# Tuning a minibinder against the ribonuclease P protein component

Target, the ribonuclease P protein component from the Parcubacteria group (possibly one domain of it): MKNSLSQDKDILRVLKQRPLFFPYFTVKMANNNEKTYRYTIIISKKAHKLAVQRNKIKRRIRAIINGNQEKIRICDFVISVKKQVYNIEPQQQREEIRKILLKSKILNV

Starting minibinder, 79 residues: EEEELEEEFEDLLDQALDMMEFYMAIRKDGNDSSSTFIKIIIDFFGWAFAELMDAATDSESRKVIKKLFKKFLEILESQ

Co-folded model of the target and the binder:
Amino acid sequence: MKNSLSQDKDILRVLKQRPLFFPYFTVKMANNNEKTYRYTIIISKKAHKLAVQRNKIKRRIRAIINGNQEKIRICDFVISVKKQVYNIEPQQQREEIRKILLKSKILNV
Amino acid sequence: EEEELEEEFEDLLDQALDMMEFYMAIRKDGNDSSSTFIKIIIDFFGWAFAELMDAATDSESRKVIKKLFKKFLEILESQ
């Protein structure tokens, strides 16, 4: 996985940070000493029991991040997906993903 | 009102469990970070409590928020 935040120490360091609460997601972020951004996505069976559905929202998040990679702040971040995201349509999901990246300042305009 | 705040609290509990499940799935054997993770959960709820209290517009909402987080603390102490 490109730009994956995968080591337990790095994930724990990010999870210690103050959360940014949004209607469909929670975001945590920390500075890093790397040459690029790194991230992971947390979603559990409580949000949706079907793995295919959990993978769809992960792909949407990754697609928006990859499509804006030149504008992503160099930092480590974790996006937690809330079950309420399944109450809105895919196009609105994409809009909400972009919105939280902008509001968290992970995505620079 | 009170029902909406109870739903928000349950959502916070779900998020805490999600973080726990994710961390337990990736932790390495022999890495004992359980005390650190408990602090992460306490701090998560502390920040959530502050956000909800700042958003509350009346004393009844504040009473409900305080009652719910007191219940969380009681559950935590029973561990």

The site combined nonpolar target residues (I11, L12, L15, P19, F21 and I42) with polar and charged ones, including D8, K16, R18, T26, K28, S44 and K46. The binder faced it with helix 1, helix 2 and the loop between them.

All structures and binding outcomes here were computed, and none was measured. Each candidate was built from the baseline, meaning the best design so far, and compared with it. Changes always refer to binder residues.

## The two helices and their connecting loop

With Q15->T + F44->I in place, the binder was predicted to underperform the baseline. On helix 1, Q15 had hydrogen-bonded to target T26, whereas threonine only rested against it. On helix 2, F44 had lain against target P19 and F21, while isoleucine met target K28 instead. Either the lost bond or the lost ring packing could have been responsible.

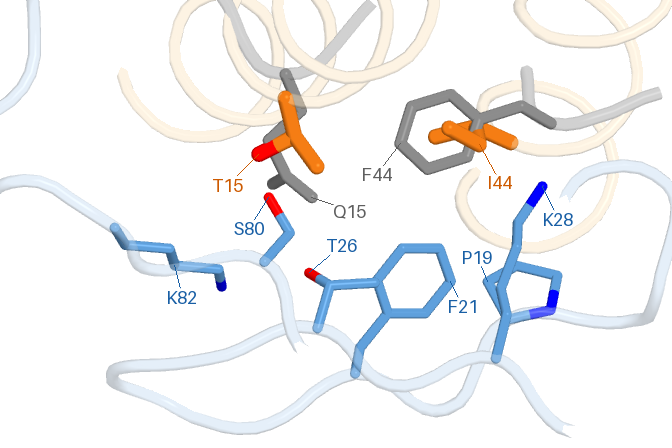
F44->I and Q15->T near target P19, F21, T26 and K28, with old side chains in gray, new ones in orange and target residues in blue. Each close-up shows one of several predicted models, with close polar atoms joined by dashes; the text counts only contacts that most of the models share.

With K28->Y + T36->Y + W47->F, the modelled hold on the target loosened sharply. Binder K28 had made a backbone hydrogen bond to target D8, T36 had touched target L12, and W47 had covered target Q17, R18 and P19. The candidate could not be placed reliably, so there were no new contacts to explain the loss.

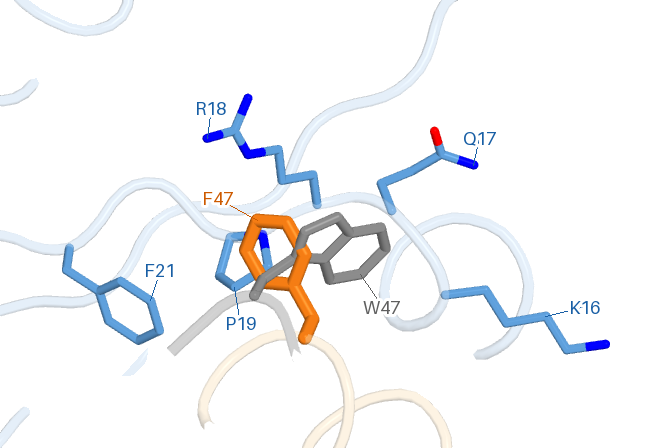
W47->F beside target Q17, R18 and P19.

Next came D14->E + F22->W + R27->I, and predicted binding dropped steeply. Binder D14 and R27 had only grazed the target, but F22 had nestled against target I11, T40 and I42. No dependable complex emerged. Tryptophan may have been too large for that spot, although it was not tested alone.

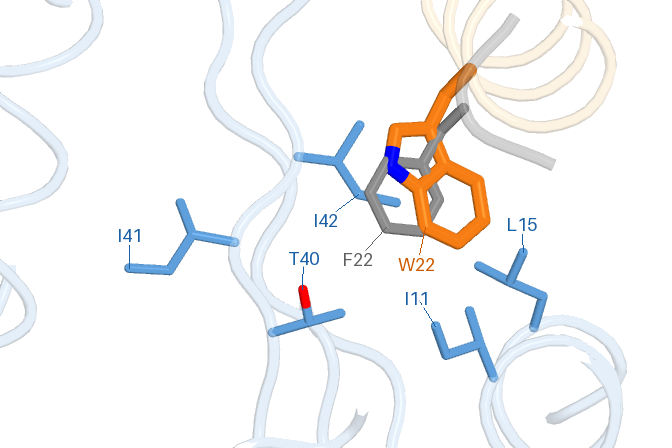
F22->W among target I11, T40 and I42.

Carrying D11->H + L17->S + F22->L, the binder fell far short of the baseline in the prediction. Its placement was uncertain, and of the original residues only F22 had made substantial contact. Leucine kept the nonpolar character but gave up the flat ring, while serine at 17 may also have made helix 1 less stable.

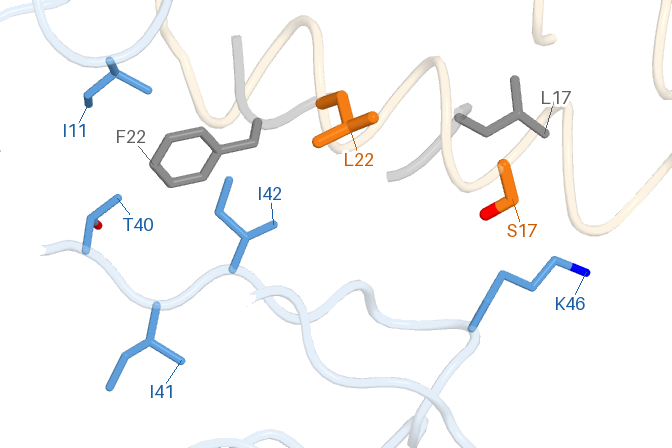
F22->L and L17->S with target I11, T40, I42 and K46.

With D32->T + T36->E, the computed hold was about unchanged. Binder position 36 traded packing against target L12 for contact and a salt bridge with target K16, and the new T32 brushed target L12. The gain and loss may have roughly cancelled. Neither change was carried forward.

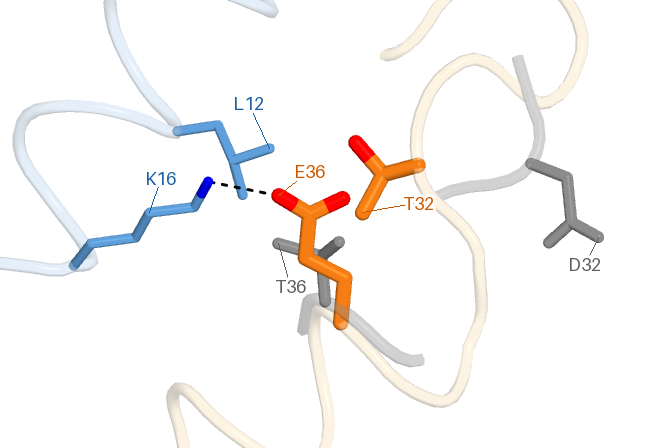
T36->E and D32->T near target L12 and K16.

The next candidate had F22->V + Y23->F + I26->L, and binding fell heavily, per the model. The original side chains had together covered target D8, I11, L12, T40 and I42. All the replacements were nonpolar, yet no convincing binding mode was found, which suggested that this patch depended on shape as well as hydrophobicity.

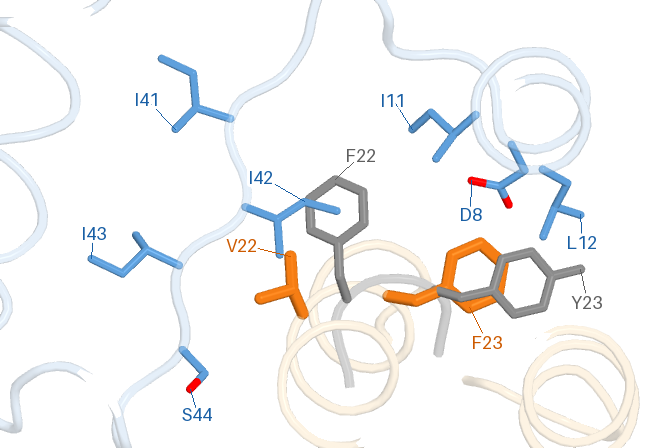
F22->V and Y23->F with target D8, I11, L12 and I42.

With D11->N + L12->V + I26->L in place, the binder was expected to do worse than the baseline. N11 gained a hydrogen bond to target Q84, but the shorter V12 lost leucine's contact with target F21. L26 kept target I11 and let go of D8. The lost packing seemed to outweigh the added bond.

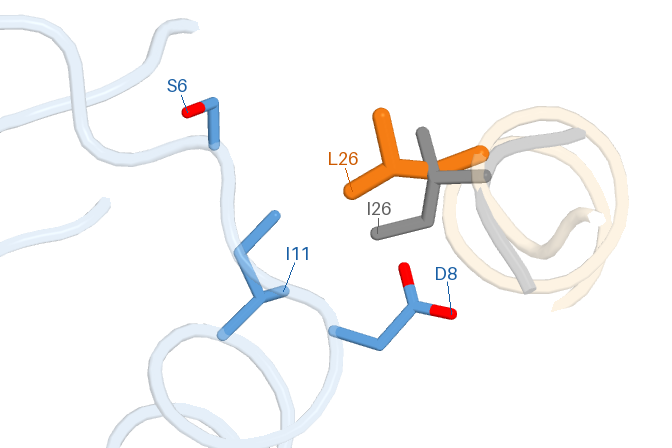
I26->L beside target S6, D8 and I11.

Under K28->E + F44->Y + E51->M, the predicted grip weakened greatly. The old residues had engaged target D8, P19 and F21, and the new ones could not be located with confidence. A glutamate near target D8 might have been repelled, or the tyrosine hydroxyl might have fitted poorly, but neither idea was tested separately.

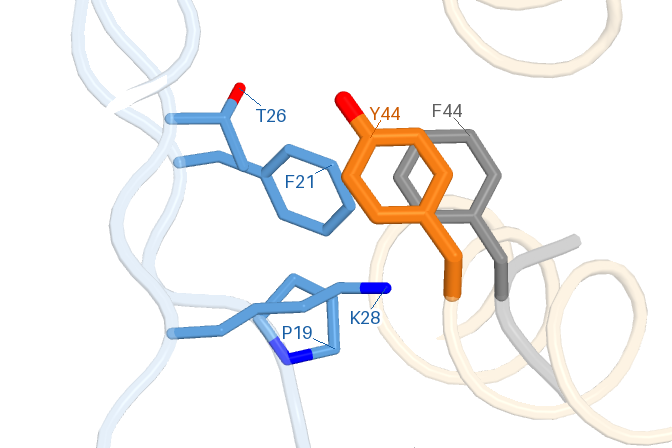
F44->Y, laid onto the earlier design's pose, near target P19, F21, T26 and K28.

For D11->E + D18->E + F37->V, modelled binding dropped a long way. Binder D11 and F37 had been marginal contacts, whereas D18 had hydrogen-bonded to target S44. Glutamate's extra carbon could have spoiled that geometry despite the conserved charge, though there was no trustworthy structure to check.

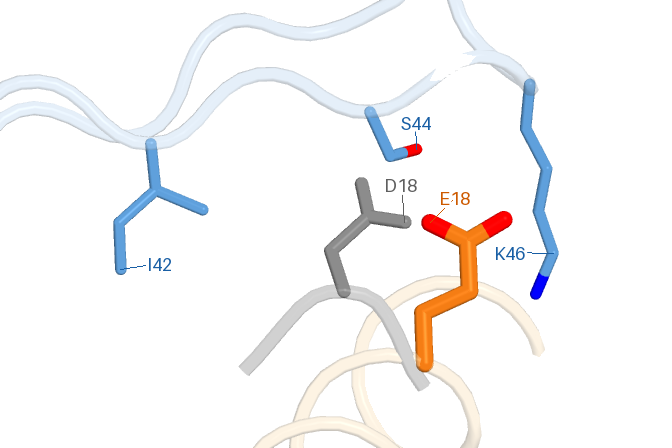
D18->E, superimposed on the earlier design's pose, with target I42, S44 and K46.

The binder with F22->Q + I40->F + F44->D was predicted to trail the baseline by a wide margin. It had no well-defined position on the target. Polar groups replaced the rings at 22 and 44, probably sacrificing nonpolar packing, and a bulkier residue replaced I40, which had fitted against target L12, L15 and K16.

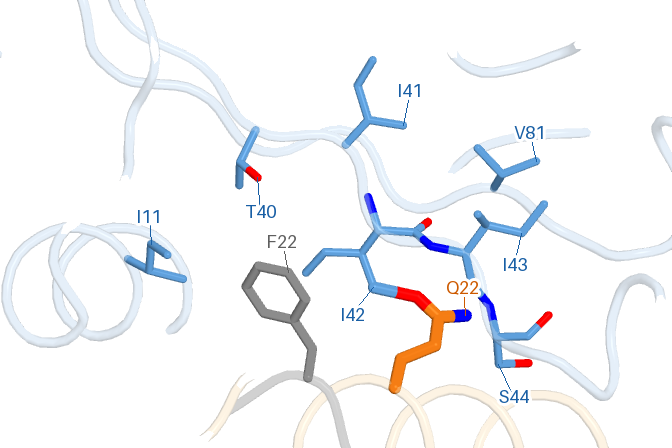
F22->Q among target I11, T40 and I42.

With L17->V + R27->K + K28->N, the computed hold slackened severely. Binder L17 and R27 had only skimmed target K46 and D8, respectively, and K28's bond to D8 had been a backbone one. With no reliable complex to inspect, the contacts did not explain so large a loss.

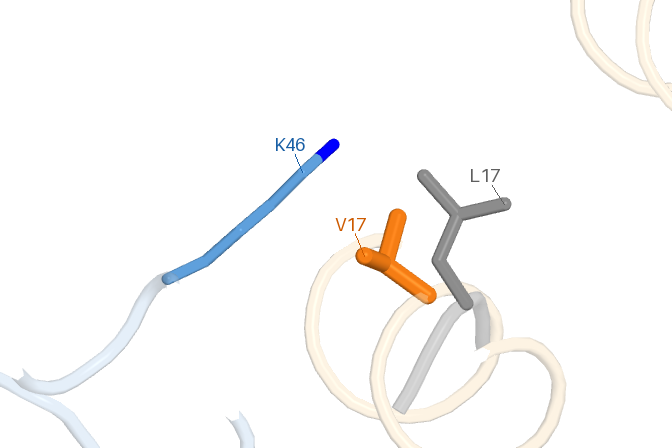
L17->V next to target K46.

## The strand surface at target F21 and T26

E51->V + L52->M was tried next, and predicted binding rose. V51 sat against target F21, as glutamate had, while binder position 52 made no consistent contact before or after. A nonpolar side chain plausibly suited the aromatic ring better, although the two changes were not separated.

Contacts also shifted elsewhere. Binder Q15 added hydrogen bonds to target S80 and the backbone of V81, and leaned on K82. Binder I40 lost target L12 and L15, and W47 lost target Q17. This candidate became the baseline.

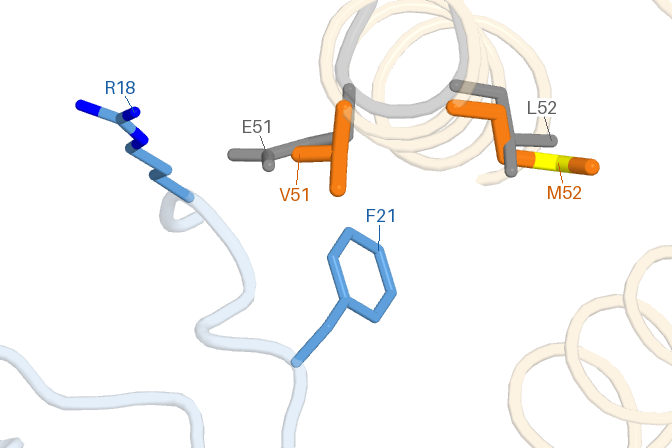
E51->V and L52->M with target R18 and F21.

With Q15->T + D32->T in place, the binder was predicted to perform far below the new baseline. Q15 had been bonding to target T26, S80 and V81, while D32 had hardly reached target L12. The bound arrangement was unresolved, but threonine was probably too short to maintain that network.

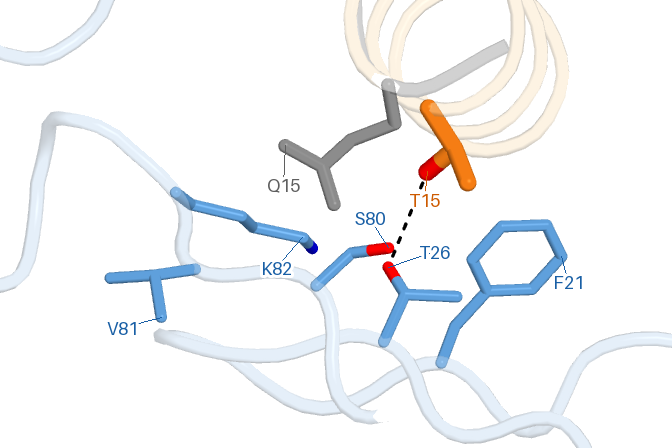
Q15->T near target F21, T26, S80, V81 and K82.

With Q15->T + R62->K, the modelled hold again loosened drastically. No credible placement was found. R62, on binder helix 3, had made no stable target contact, so the change shared with the previous candidate, Q15->T, was the likelier cause in this background.

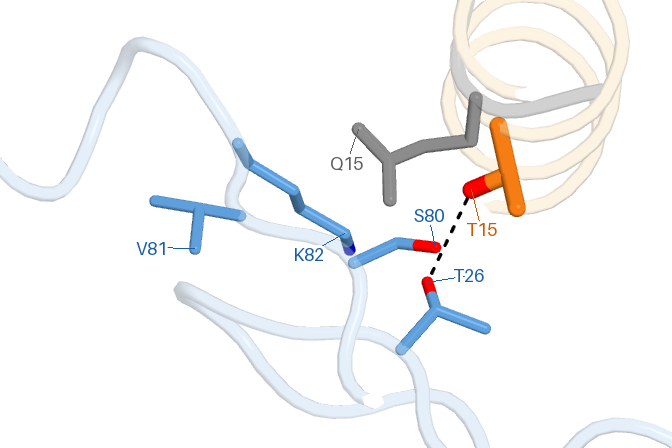
Q15->T beside target T26, S80, V81 and K82.

Then came E21->D + F44->I, and computed binding plunged. Binder E21 had formed a salt bridge with target K46, and F44 had spanned target P19, F21 and K28. Aspartate's shorter reach or the missing ring could each have mattered, but the new geometry was too uncertain to tell.

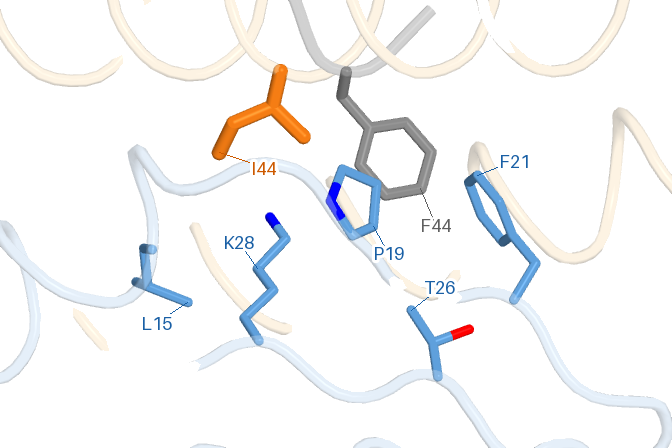
F44->I near target P19, F21 and K28.

Given D14->E + Q15->V + N31->S, the binder came out far behind the baseline in the model. Binder D14 had rested on target K46, and N31 had had no regular partner. Although no clear complex formed, valine's side chain could not have supplied any of Q15's hydrogen bonds, which offered a plausible reason.

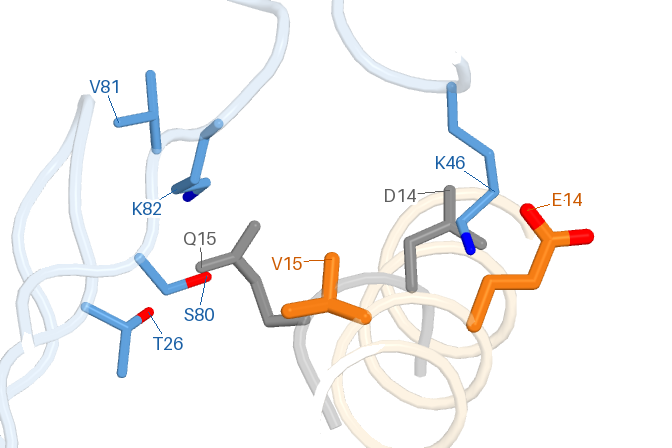
Q15->V and D14->E, laid onto the earlier design's pose, with target T26, K46, S80 and K82.

With D11->S + Q15->T + V51->Y, the predicted hold tightened. Binder position 11 gave up a hydrogen bond to target Q84, T15 replaced glutamine's network with simple packing against target T26, and binder A48 and M19 lost contact with target F21 and S80, respectively. Y51 stayed on target F21.

The contacts alone did not account for the gain. Tyrosine may have offered the target ring a broader surface that offset the lost bonds, but S11 could also have contributed. Evidently the effect of Q15->T depended on what accompanied it. All three changes went into the baseline.

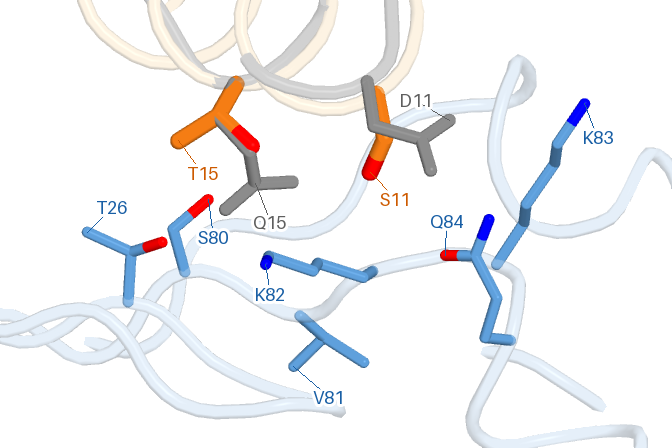
Q15->T and D11->S near target T26, S80, K82 and Q84.

## Where helix 1 meets target F21

For L12->D + D32->T + F44->I, binding dropped sharply, per the model. Binder L12 and F44 had both pressed against target F21, with F44 also reaching P19 and K28. The candidate could not be positioned with any certainty, perhaps because it disturbed both partners of that ring at once.

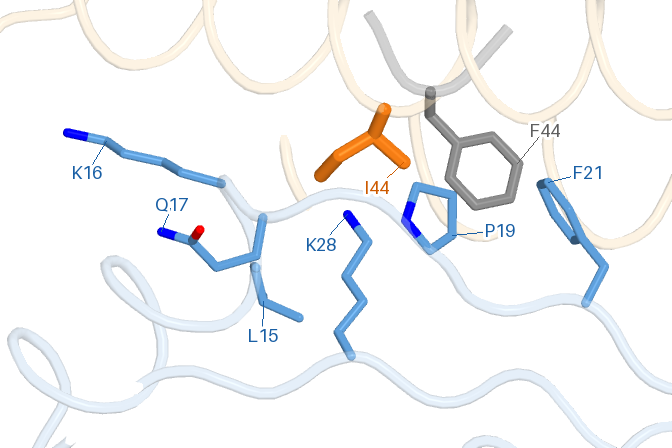
F44->I, overlaid on the earlier design's pose, with target P19, F21 and K28.

With L12->D + M24->E in place, the binder was predicted to fare much worse than the baseline. Again no reliable complex emerged. Aspartate put a charge where leucine had met target F21, a likely penalty. Binder M24 had made no lasting target contact, though replacing it could have affected the binder's own fold.

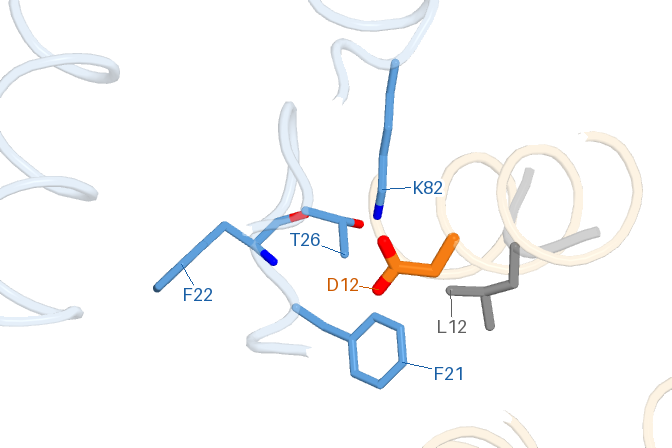
L12->D, laid onto the earlier design's pose, near target F21, T26 and K82.

## The interface as a whole

The best design carried D11->S + Q15->T + E51->Y + L52->M relative to the start. It was predicted to bind far better than the starting design, and its interface was modelled with confidence.

Final sequence: EEEELEEEFESLLDTALDMMEFYMAIRKDGNDSSSTFIKIIIDFFGWAFAYMMDAATDSESRKVIKKLFKKFLEILESQ

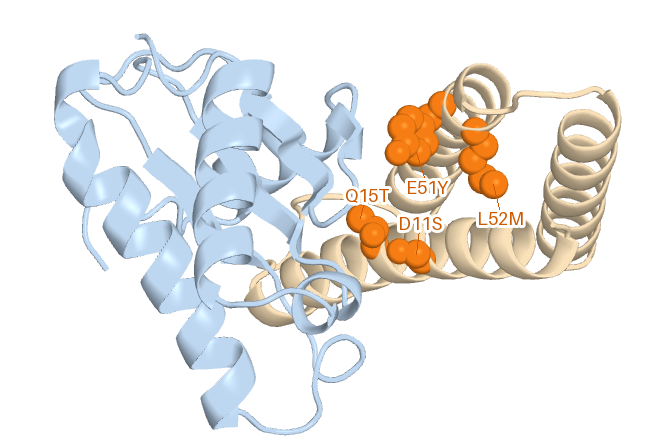
The whole final complex, with the target in pale blue, the binder in pale orange and side chains that differ from the start as orange spheres.

The predictions favored nonpolar and aromatic side chains around target F21, supplied by binder L12, F44 and Y51, with W47 covering target R18 and P19. Both improvements included a change at 51, first to valine and then to tyrosine, though never alone. They also favored keeping binder F22 against target I11, T40 and I42, along with M19, Y23 and I26 on the same helix face. Every candidate that replaced F22 did far worse, always with other changes present.

On the polar side, the preferred design kept acidic D18 and E21 at target K46, with D18 also bonded to target S44, and a backbone hydrogen bond between binder K28 and target D8. Binder position 15 could face target T26 with glutamine, or with threonine when S11 and Y51 came with it.

Within the limits of these combined changes, the predictions argued against putting aspartate at binder position 12, shortening that leucine, or replacing the phenylalanines at 22 and 44. They favored well-fitted nonpolar packing over simply adding polar contacts, since neither a new salt bridge nor a new hydrogen bond guaranteed a better design.